User: What surface does this antibody Fv cover on its target, a bacterial DUF4258 domain-containing protein?

Target: MECDTLEFSRHALMKMFTRGITVDDIRSIVNLGEIINDYPDDKPLPSALLLGFIDNKPLHVVLARDIQKKHCIIVTAYVPDIALWQADFKTRKQ

Starting design: VH: QVQLVQSGAEVKKPGASVKVSCKASGYTFTDYSIHWVRQAPGQGLEWMGYIVPKYDYTKYNEKFKGKATMTSDTSASTAYMELSSLRSDDTAVYYCARHDYSIYGMDYWGQGTTVTVSS VL: DIVMTQSPSTLSASVGDRVTITCKASQSVGKYLAWYQQKPGKAPKLLISDASKLQSGVPSRFSGSGSGTEFTLTISSLQPDDFATYFCQQRKSTPSTFGQGTKLEIK

A model of the two together, with the target as the first chain:
């Protein structure tokens, strides 16, 4: 994911704090993570769901991106719940 | 028709606060951001910051951090800006404007809210 | 902060004149520049986005050009409705900044 700047919604910062997710964790996943869902028609900005791993733990990161300026807004981040996601952490369970 | 209707003029004393509203109609409120711009009497335009209601994300001009608080109520399609600890140099017309990321421009503006701060 | 400097600050012109307003940025803003028209007591109106893209409903006598640090708004044949104040705005960098304005007056 190409992000020249990376900023955080107030909601994302609160969730990261309570979930023990750092800004560096998010930076790593934005740079090295896999895009598992892409929403190019989302408004006001295109958005995506990324999967990455920090110390072998899966994290999901939701971001919105101003593609022209490569400006990314982190919407939320969480550990994918195994009750909701298959073992690959990319596919939702029924 | 896209329309932004702002709350009425305010006269305040130094030290008070004011909350300006900006009610949007004619479009999906959460599909755009709302920018705030001020214009002091006889002066040019000064960008204050914006809110993206869908994400509850705000970005402030550093000059206005601590002075301005931008919020929104998506159920009422309304953006708000609160100015605290008012001083006489806060006297200005305050505009809200819809921002469209496809054009990088503020395409629809509210009518402006005059805030006058005098002792 | 990127400083936007407009010239001239005031311009006197007659109906039918070709007028040019210049906006200079203190550092490159690419094409992230907009032009606005403001009449007394009214909110600004967007005329041009992305330096040269004319907005819907804006007369074709308005045009914009430039990139990087120098930008021009041109009115090819001035009409009575065009007497107003004009502002440029850069949206490349935060904080977004406006030029100081150019007041276009009837001669």
């Amino acid at each position: 994911m190409e992000c020249d700047t990376l900023e955080f919604s107030r909601h994302a910062l609160m969730k990261m704090f309570t979930r023990g997710i750092t800004v560096d964790d998010i930076r790593s996943i934005v740079n090295l993570g896999e895009i598992i869902n892409d929403y190019p028609d989302d408004k006001p900005l295109p958005s995506a769901l990324l999967l990455g791993f920090i110390d072998n733990k899966p994290l999901h990161v939701v971001l919105a991106r101003d593609i022209q300026k490569k400006h990314c807004i982190i919407v939320t981040a969480y550990v994918p719940d195994i009750a909701l996601w298959q073992a690959d952490f990319k596919t939702r369970k029924q | 028709q896209v329309q932004l209707v702002q709350s009425g003029a305010e006269v305040k004393k130094p030290g008070a606060s004011v909350k300006v509203s900006c009610k949007a109609s004619g479009y999906t409120f959460t599909d755009y951001s709302i920018h705030w711009v001020r214009q002091a009497p006889g002066q040019g335009l000064e960008w204050m910051g914006y809110i993206v209601p869908k994400y509850d994300y705000t970005k402030y001009n550093e000059k206005f951090k601590g002075k301005a608080t931008m919020t929104s109520d998506t159920s009422a399609s309304t953006a708000y800006m609160e100015l605290s600890s008012l001083r006489s140099d806060d006297t200005a017309v305050y505009y809200c404007a819809r921002h469209d990321y496809s054009i990088y421009g503020m395409d629809y503006w509210g009518q402006g809210t005059t805030v006058t701060v005098s002792s | 902060d990127i400083v936007m400097t407009q010239s001239p600050s005031t311009l006197s012109a007659s109906v039918g004149d070709r007028v040019t307003i210049t906006c200079k940025a203190s550092q490159s803003v690419g094409k992230y520049l907009a032009w606005y028209q403001q009449k007394p007591g009214k909110a600004p109106k967007l005329l041009i986005s992305d330096a040269s893209k004319l907005q819907s409903g804006v007369p074709s006598r308005f045009s914009g050009s430039g990139s990087g640090t120098e930008f021009t708004l041109t009115i090819s044949s001035l009409q009575p409705d065009d007497f107003a104040t004009y502002f440029c705005q850069q949206r490349k960098s935060t904080p977004s900044t406006f030029g100081q304005g150019t007041k276009l007056e009837i001669k």

Expert: It covers a hydrophobic strand surface formed by target Ala64, Ile73 and Val75, along with the Glu7 to Arg10 stretch and the loops around Pro44 and Lys69. Numbering is sequential along each chain, including VH and VL. All structures and binding changes here come from computation, not laboratory measurement.

User: What does VH K54V+Y55H do to the starting design?

Expert: It ranks far worse. In CDR-H2, Lys54 hydrogen-bonds to the backbone of target Lys43, while VH Tyr55 lies against target Pro44, Ala64 and Val75. The variant cannot be placed reliably, so its contacts are unknown and neither substitution can be singled out.

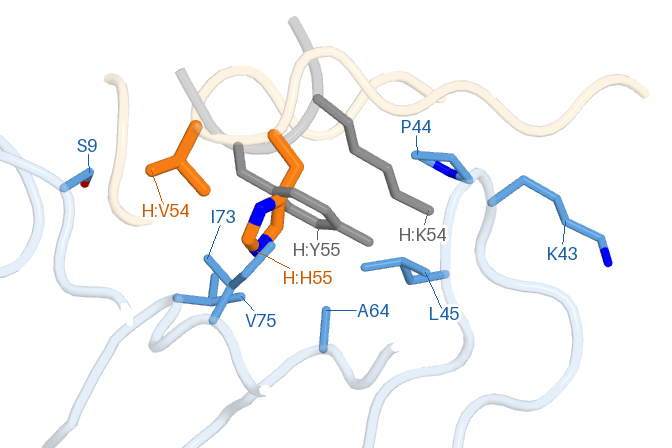
VH K54V+Y55H near target Lys43, Pro44, Ala64 and Val75, with old side chains gray, new ones orange and target residues blue. In every panel, a dashed line is a polar contact in that particular model; the text follows the consensus of the predictions, so the two can differ.

User: And VH K54W alone?

Expert: It is predicted to bind worse. No dependable pose emerges, but tryptophan probably cannot reproduce the flexible lysine's reach to the target backbone.

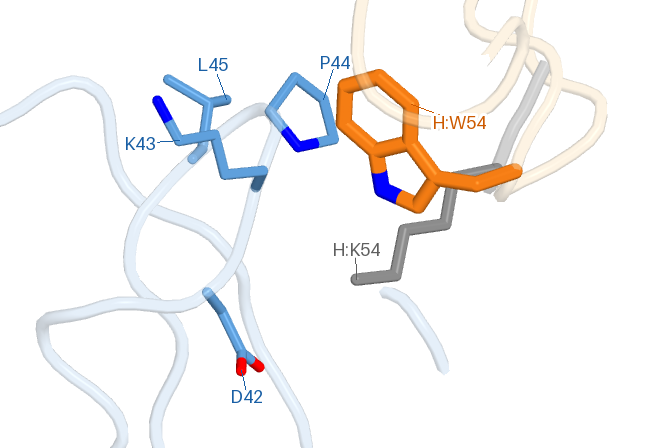
VH K54W laid onto the earlier pose, beside target Asp42 to Leu45.

User: How does VH T58E + VL R91A fare?

Expert: It ranks far better and becomes the working design. VH Thr58 has no consistent partner, whereas glutamate forms a salt bridge with target Arg10. In CDR-L3, Ala91 keeps the backbone hydrogen bond to target Lys69 while removing a positive charge beside that lysine. Either electrostatic change could explain the gain, which comes despite VL Tyr32 losing its bond to the target Gln68 backbone.

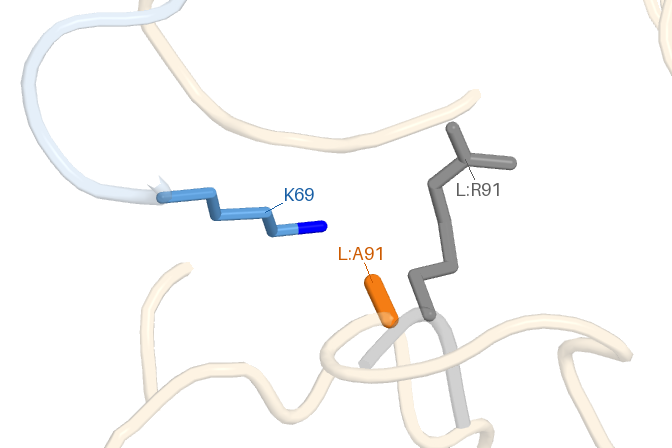
VL R91A beside target Lys69.

User: What about VH D56Q?

Expert: The calculation favors it, and it is carried forward. Aspartate forms a salt bridge with target Arg10, while glutamine only grazes target Ser9, Arg10 and His11. The contacts do not explain the gain, though a second acid may be unhelpful once VH Glu58 pairs with that arginine.

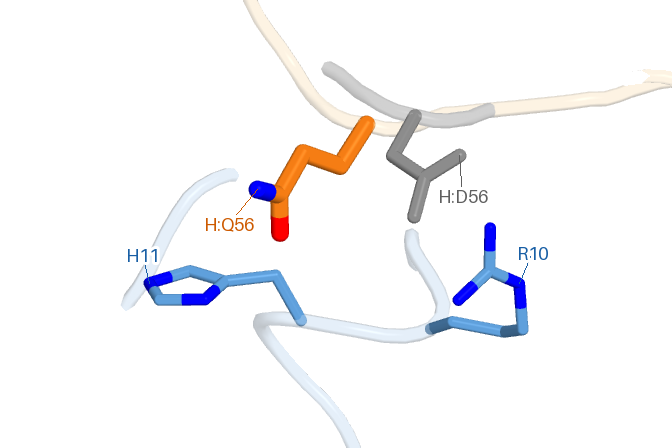
VH D56Q with target Arg10 and His11.

User: What happens with VH Y57F?

Expert: The ranking is about the same, so tyrosine stays. Phenylalanine loses the hydrogen bond to target Glu7 but still rests on Glu7, Phe8, Ser9 and Ile73, and VH Lys59 gains packing against that glutamate. The hydroxyl appears dispensable.

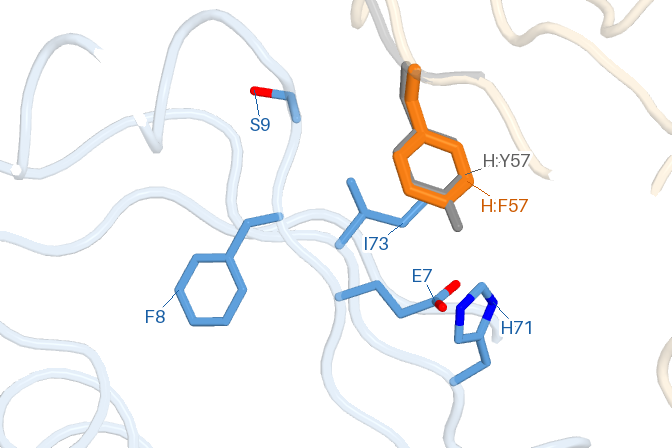
VH Y57F with target Glu7, Phe8, Ser9 and Ile73.

User: And VH Y32L, in CDR-H1?

Expert: It ranks worse. Both side chains merely brush target Pro44, so the cost may be indirect. VH Tyr55 loses a hydrogen bond to the target Leu45 backbone and VH Tyr57 loses its packing with target Phe8, although VH Gln56 gains a bond to target Arg10.

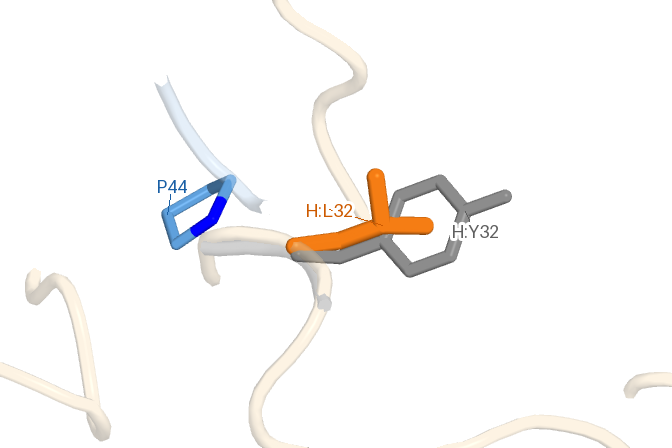
VH Y32L beside target Pro44.

User: What comes of VH Y57F + VL Y32D?

Expert: Predicted binding is essentially unchanged, and neither is kept. VH Phe57 behaves as before. In CDR-L1, aspartate replaces tyrosine's packing against target Lys69 with a salt bridge, while the VL Lys92 backbone loses its bond to that lysine. These changes may roughly cancel.

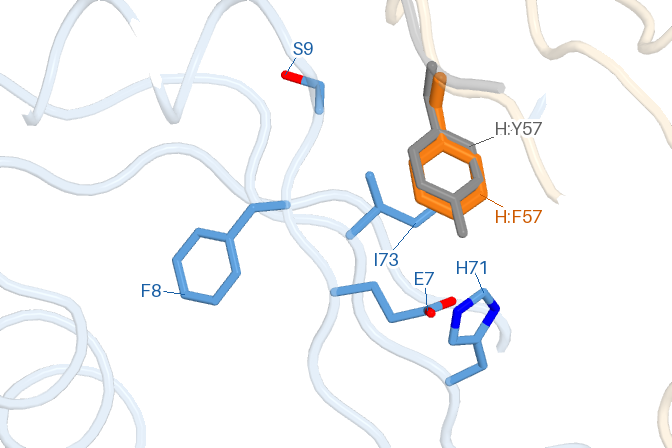
VH Y57F among target Glu7, Phe8, His71 and Ile73.

User: How about VH Q56Y + VL Y32N?

Expert: This pair is strongly disfavored by the calculation. VH Tyr56 trades glutamine's glancing contacts for a backbone-to-backbone hydrogen bond with target Arg10. VL Asn32 gives up the packing against target Lys69 and only skims Gln68, and the VL Lys92 bond disappears. Uncompensated losses around target Lys69 are a plausible cause, but the bulky VH tyrosine could also contribute.

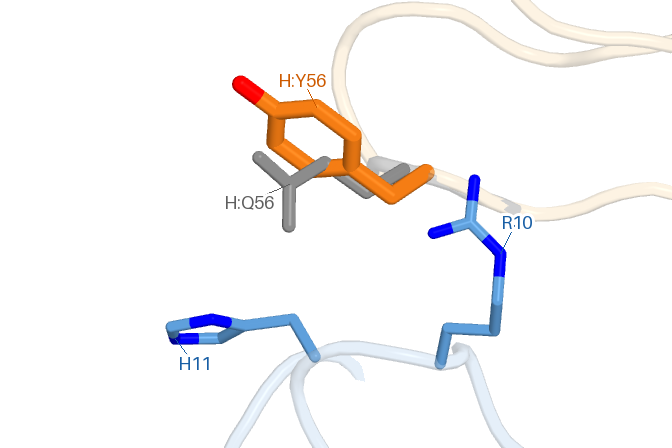
VH Q56Y with target Arg10 and His11.

User: What does VH Y104Q do in CDR-H3?

Expert: It is predicted to bind worse. Tyrosine hydrogen-bonds to target Asp66 and lies across Asp66, Gln68 and Lys69. Glutamine bonds to target Asp66 and Lys69 but lacks that packing. VL Tyr32 gains contact with target Gln68, while VL Lys92 loses its bond. Added polar contacts apparently cannot replace the ring's broad surface.

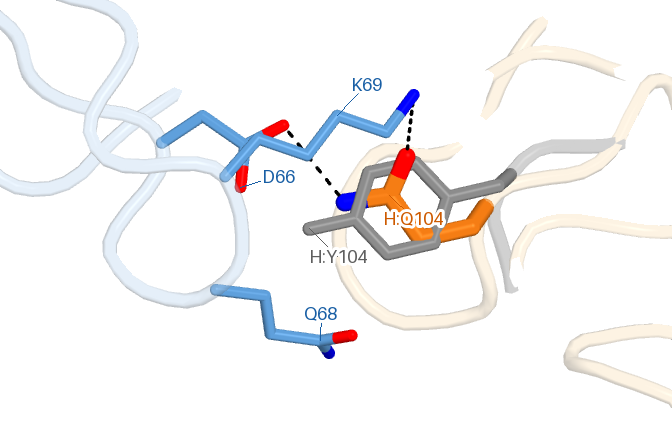
VH Y104Q with target Asp66, Gln68 and Lys69.

User: And VH Y57F + VL S96Y?

Expert: It ranks better, and both join the working design. VH Phe57 keeps the ring contacts, and VH Lys59 again settles against target Glu7. In CDR-L3, Ser96 has no stable contact, and tyrosine just reaches target Lys69. Since Y57F alone is neutral in the same background, S96Y probably supplies the gain, though so light a contact hardly explains it.

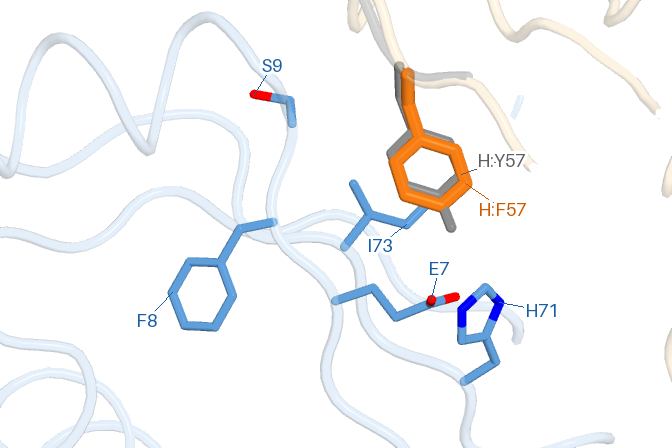
VH Y57F beside target Glu7, Phe8, Ser9 and Ile73.

User: What is the result of VH Y55I+F57Y?

Expert: The variant ranks far worse. VH Tyr55 covers target Pro44, Ala64, Ile73 and Val75 and bonds to the Leu45 backbone. The new complex is too uncertain to read, but isoleucine, shorter and without a hydroxyl, is the likelier cause, because either ring is tolerated at VH 57 in earlier rounds.

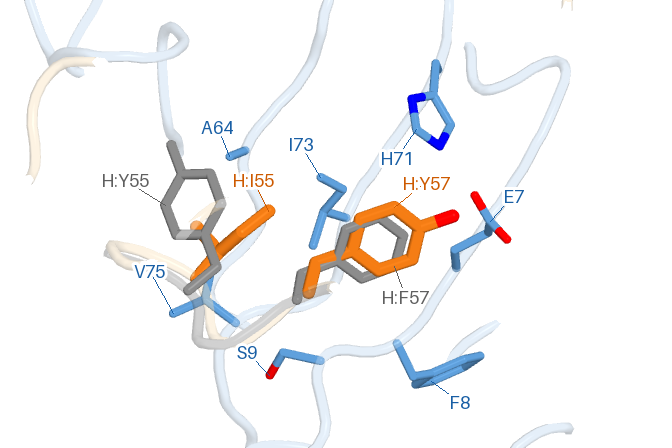
VH Y55I+F57Y laid onto the earlier pose, near target Glu7, Ala64, Ile73 and Val75.

User: And VH F57Y+Y101H?

Expert: It is predicted to bind far worse. VH Tyr57 keeps phenylalanine's packing partners. In CDR-H3, Tyr101 touches target Pro44 and Leu45, whereas histidine retains only Leu45. Packing also lapses between VH Tyr55 and target Ile73, and between VH Lys59 and target Glu7. The smaller, more polar histidine is the main suspect, though it is not tested alone.

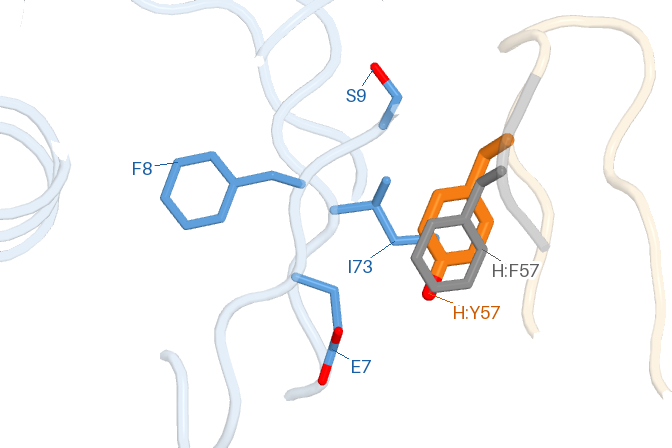
VH F57Y with target Glu7, Phe8, Ser9 and Ile73.

User: How does VH Y104S + VL Y32S compare?

Expert: The calculation heavily disfavors it. The tyrosines together cover target Asp66, Gln68 and Lys69, and neither serine holds a lasting contact. VL Tyr96 gains a hydrogen bond to target Lys69, but VL Lys92 loses its own, and VH Tyr55 slips off target Ile73. The serines seem too short to cover this loop.

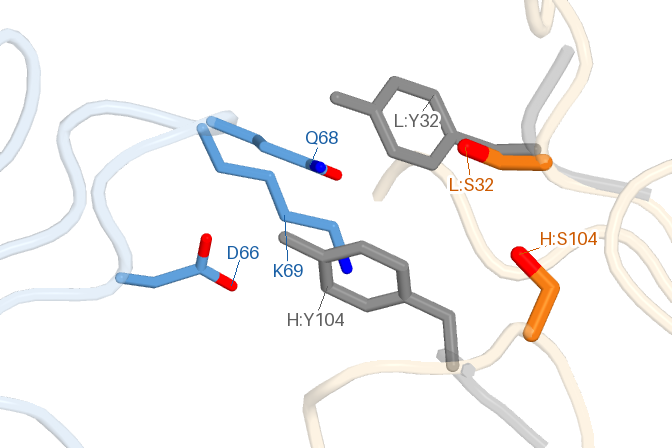
VH Y104S + VL Y32S with target Asp66, Gln68 and Lys69.

User: What about VH K54F?

Expert: It ranks much worse. Phenylalanine still leans on target Pro44 but cannot donate lysine's hydrogen bond to the target Lys43 backbone. Together with the tryptophan result, this suggests that packing alone is insufficient here.

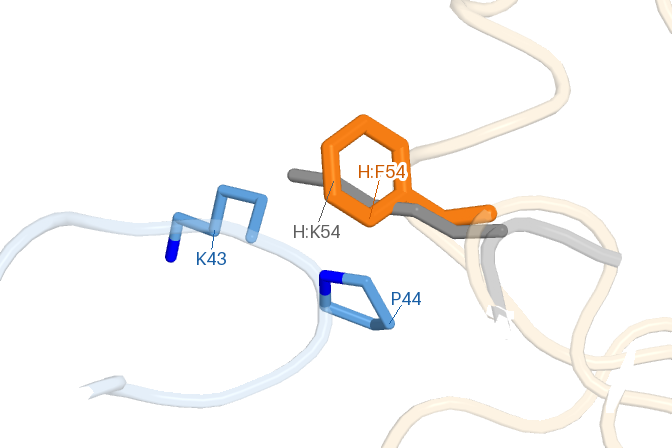
VH K54F beside target Lys43 and Pro44.

User: And VH Q56K?

Expert: It ranks about level, so glutamine stays. Where glutamine grazes target Ser9 and Arg10, lysine makes a backbone hydrogen bond to Ser9 and lies against His11. Extra contacts need not improve a prediction.

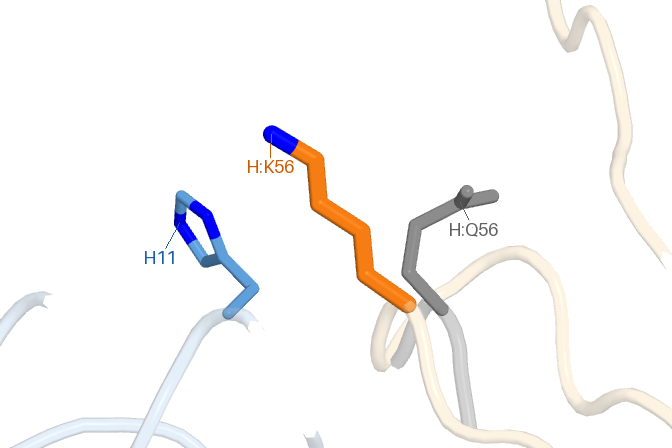
VH Q56K beside target His11.

User: What does VH Y55I+Y104T do?

Expert: Predicted binding is far worse. It removes one ring from the target's hydrophobic patch and another from its Asp66 to Lys69 loop. Short, branched replacements probably cannot span either surface, but there is no trustworthy pose, and their effects cannot be separated.

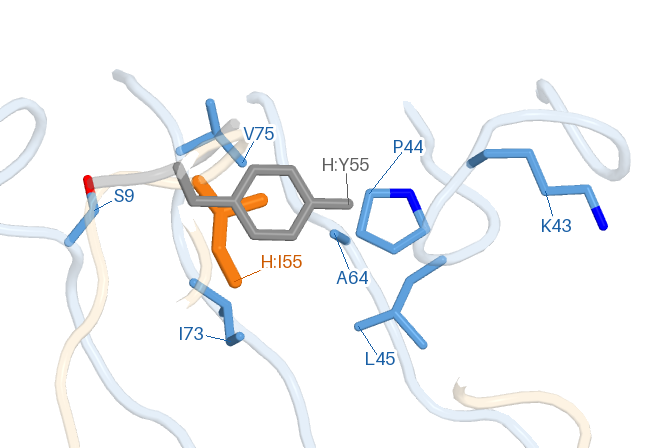
VH Y55I laid onto the earlier pose, near target Pro44, Leu45, Ala64 and Val75.

User: Which design ranks best overall?

Expert: The one carrying VH D56Q+Y57F+T58E and VL R91A+S96Y. It ranks far better than the start, and its interface is predicted with confidence.

Final design: VH: QVQLVQSGAEVKKPGASVKVSCKASGYTFTDYSIHWVRQAPGQGLEWMGYIVPKYQFEKYNEKFKGKATMTSDTSASTAYMELSSLRSDDTAVYYCARHDYSIYGMDYWGQGTTVTVSS VL: DIVMTQSPSTLSASVGDRVTITCKASQSVGKYLAWYQQKPGKAPKLLISDASKLQSGVPSRFSGSGSGTEFTLTISSLQPDDFATYFCQQAKSTPYTFGQGTKLEIK

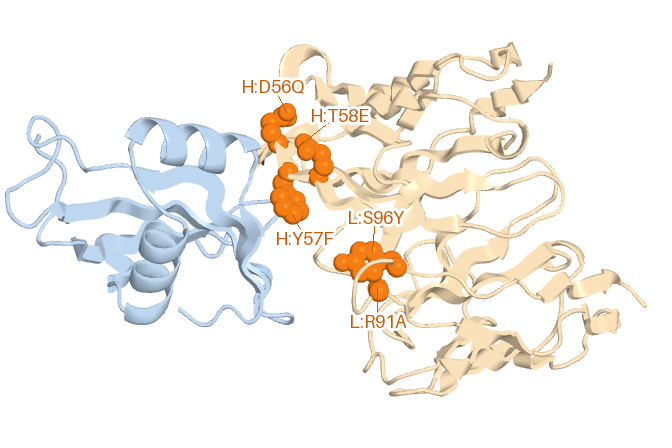
The whole final complex, with the target pale blue, the binder pale orange and side chains that differ from the start as orange spheres.

User: What does this target want from a binder?

Expert: The predictions favor broad aromatic coverage: VH Tyr55 on the hydrophobic patch, VH Tyr101 against target Pro44 and Leu45, phenylalanine or tyrosine at VH 57, and VH Tyr104 across target Asp66 to Lys69. The evidence for VH 55 and 101 comes only from paired substitutions.

Around those rings, they favor VH Lys54 bonding to the target backbone, and retain VH Glu58 opposite target Arg10 and VH Lys59 opposite target Glu7. Near target Lys69, the preferred arrangement has neutral VL Ala91, VL Tyr96, and tyrosine at VL 32, where aspartate also appears tolerated.

The calculations argue against aromatics at VH 54, leucine at VH 32, aspartate at VH 56 alongside Glu58, and smaller replacements for the VH interface tyrosines. A positive charge at VL 91, next to target Lys69, is probably also best avoided.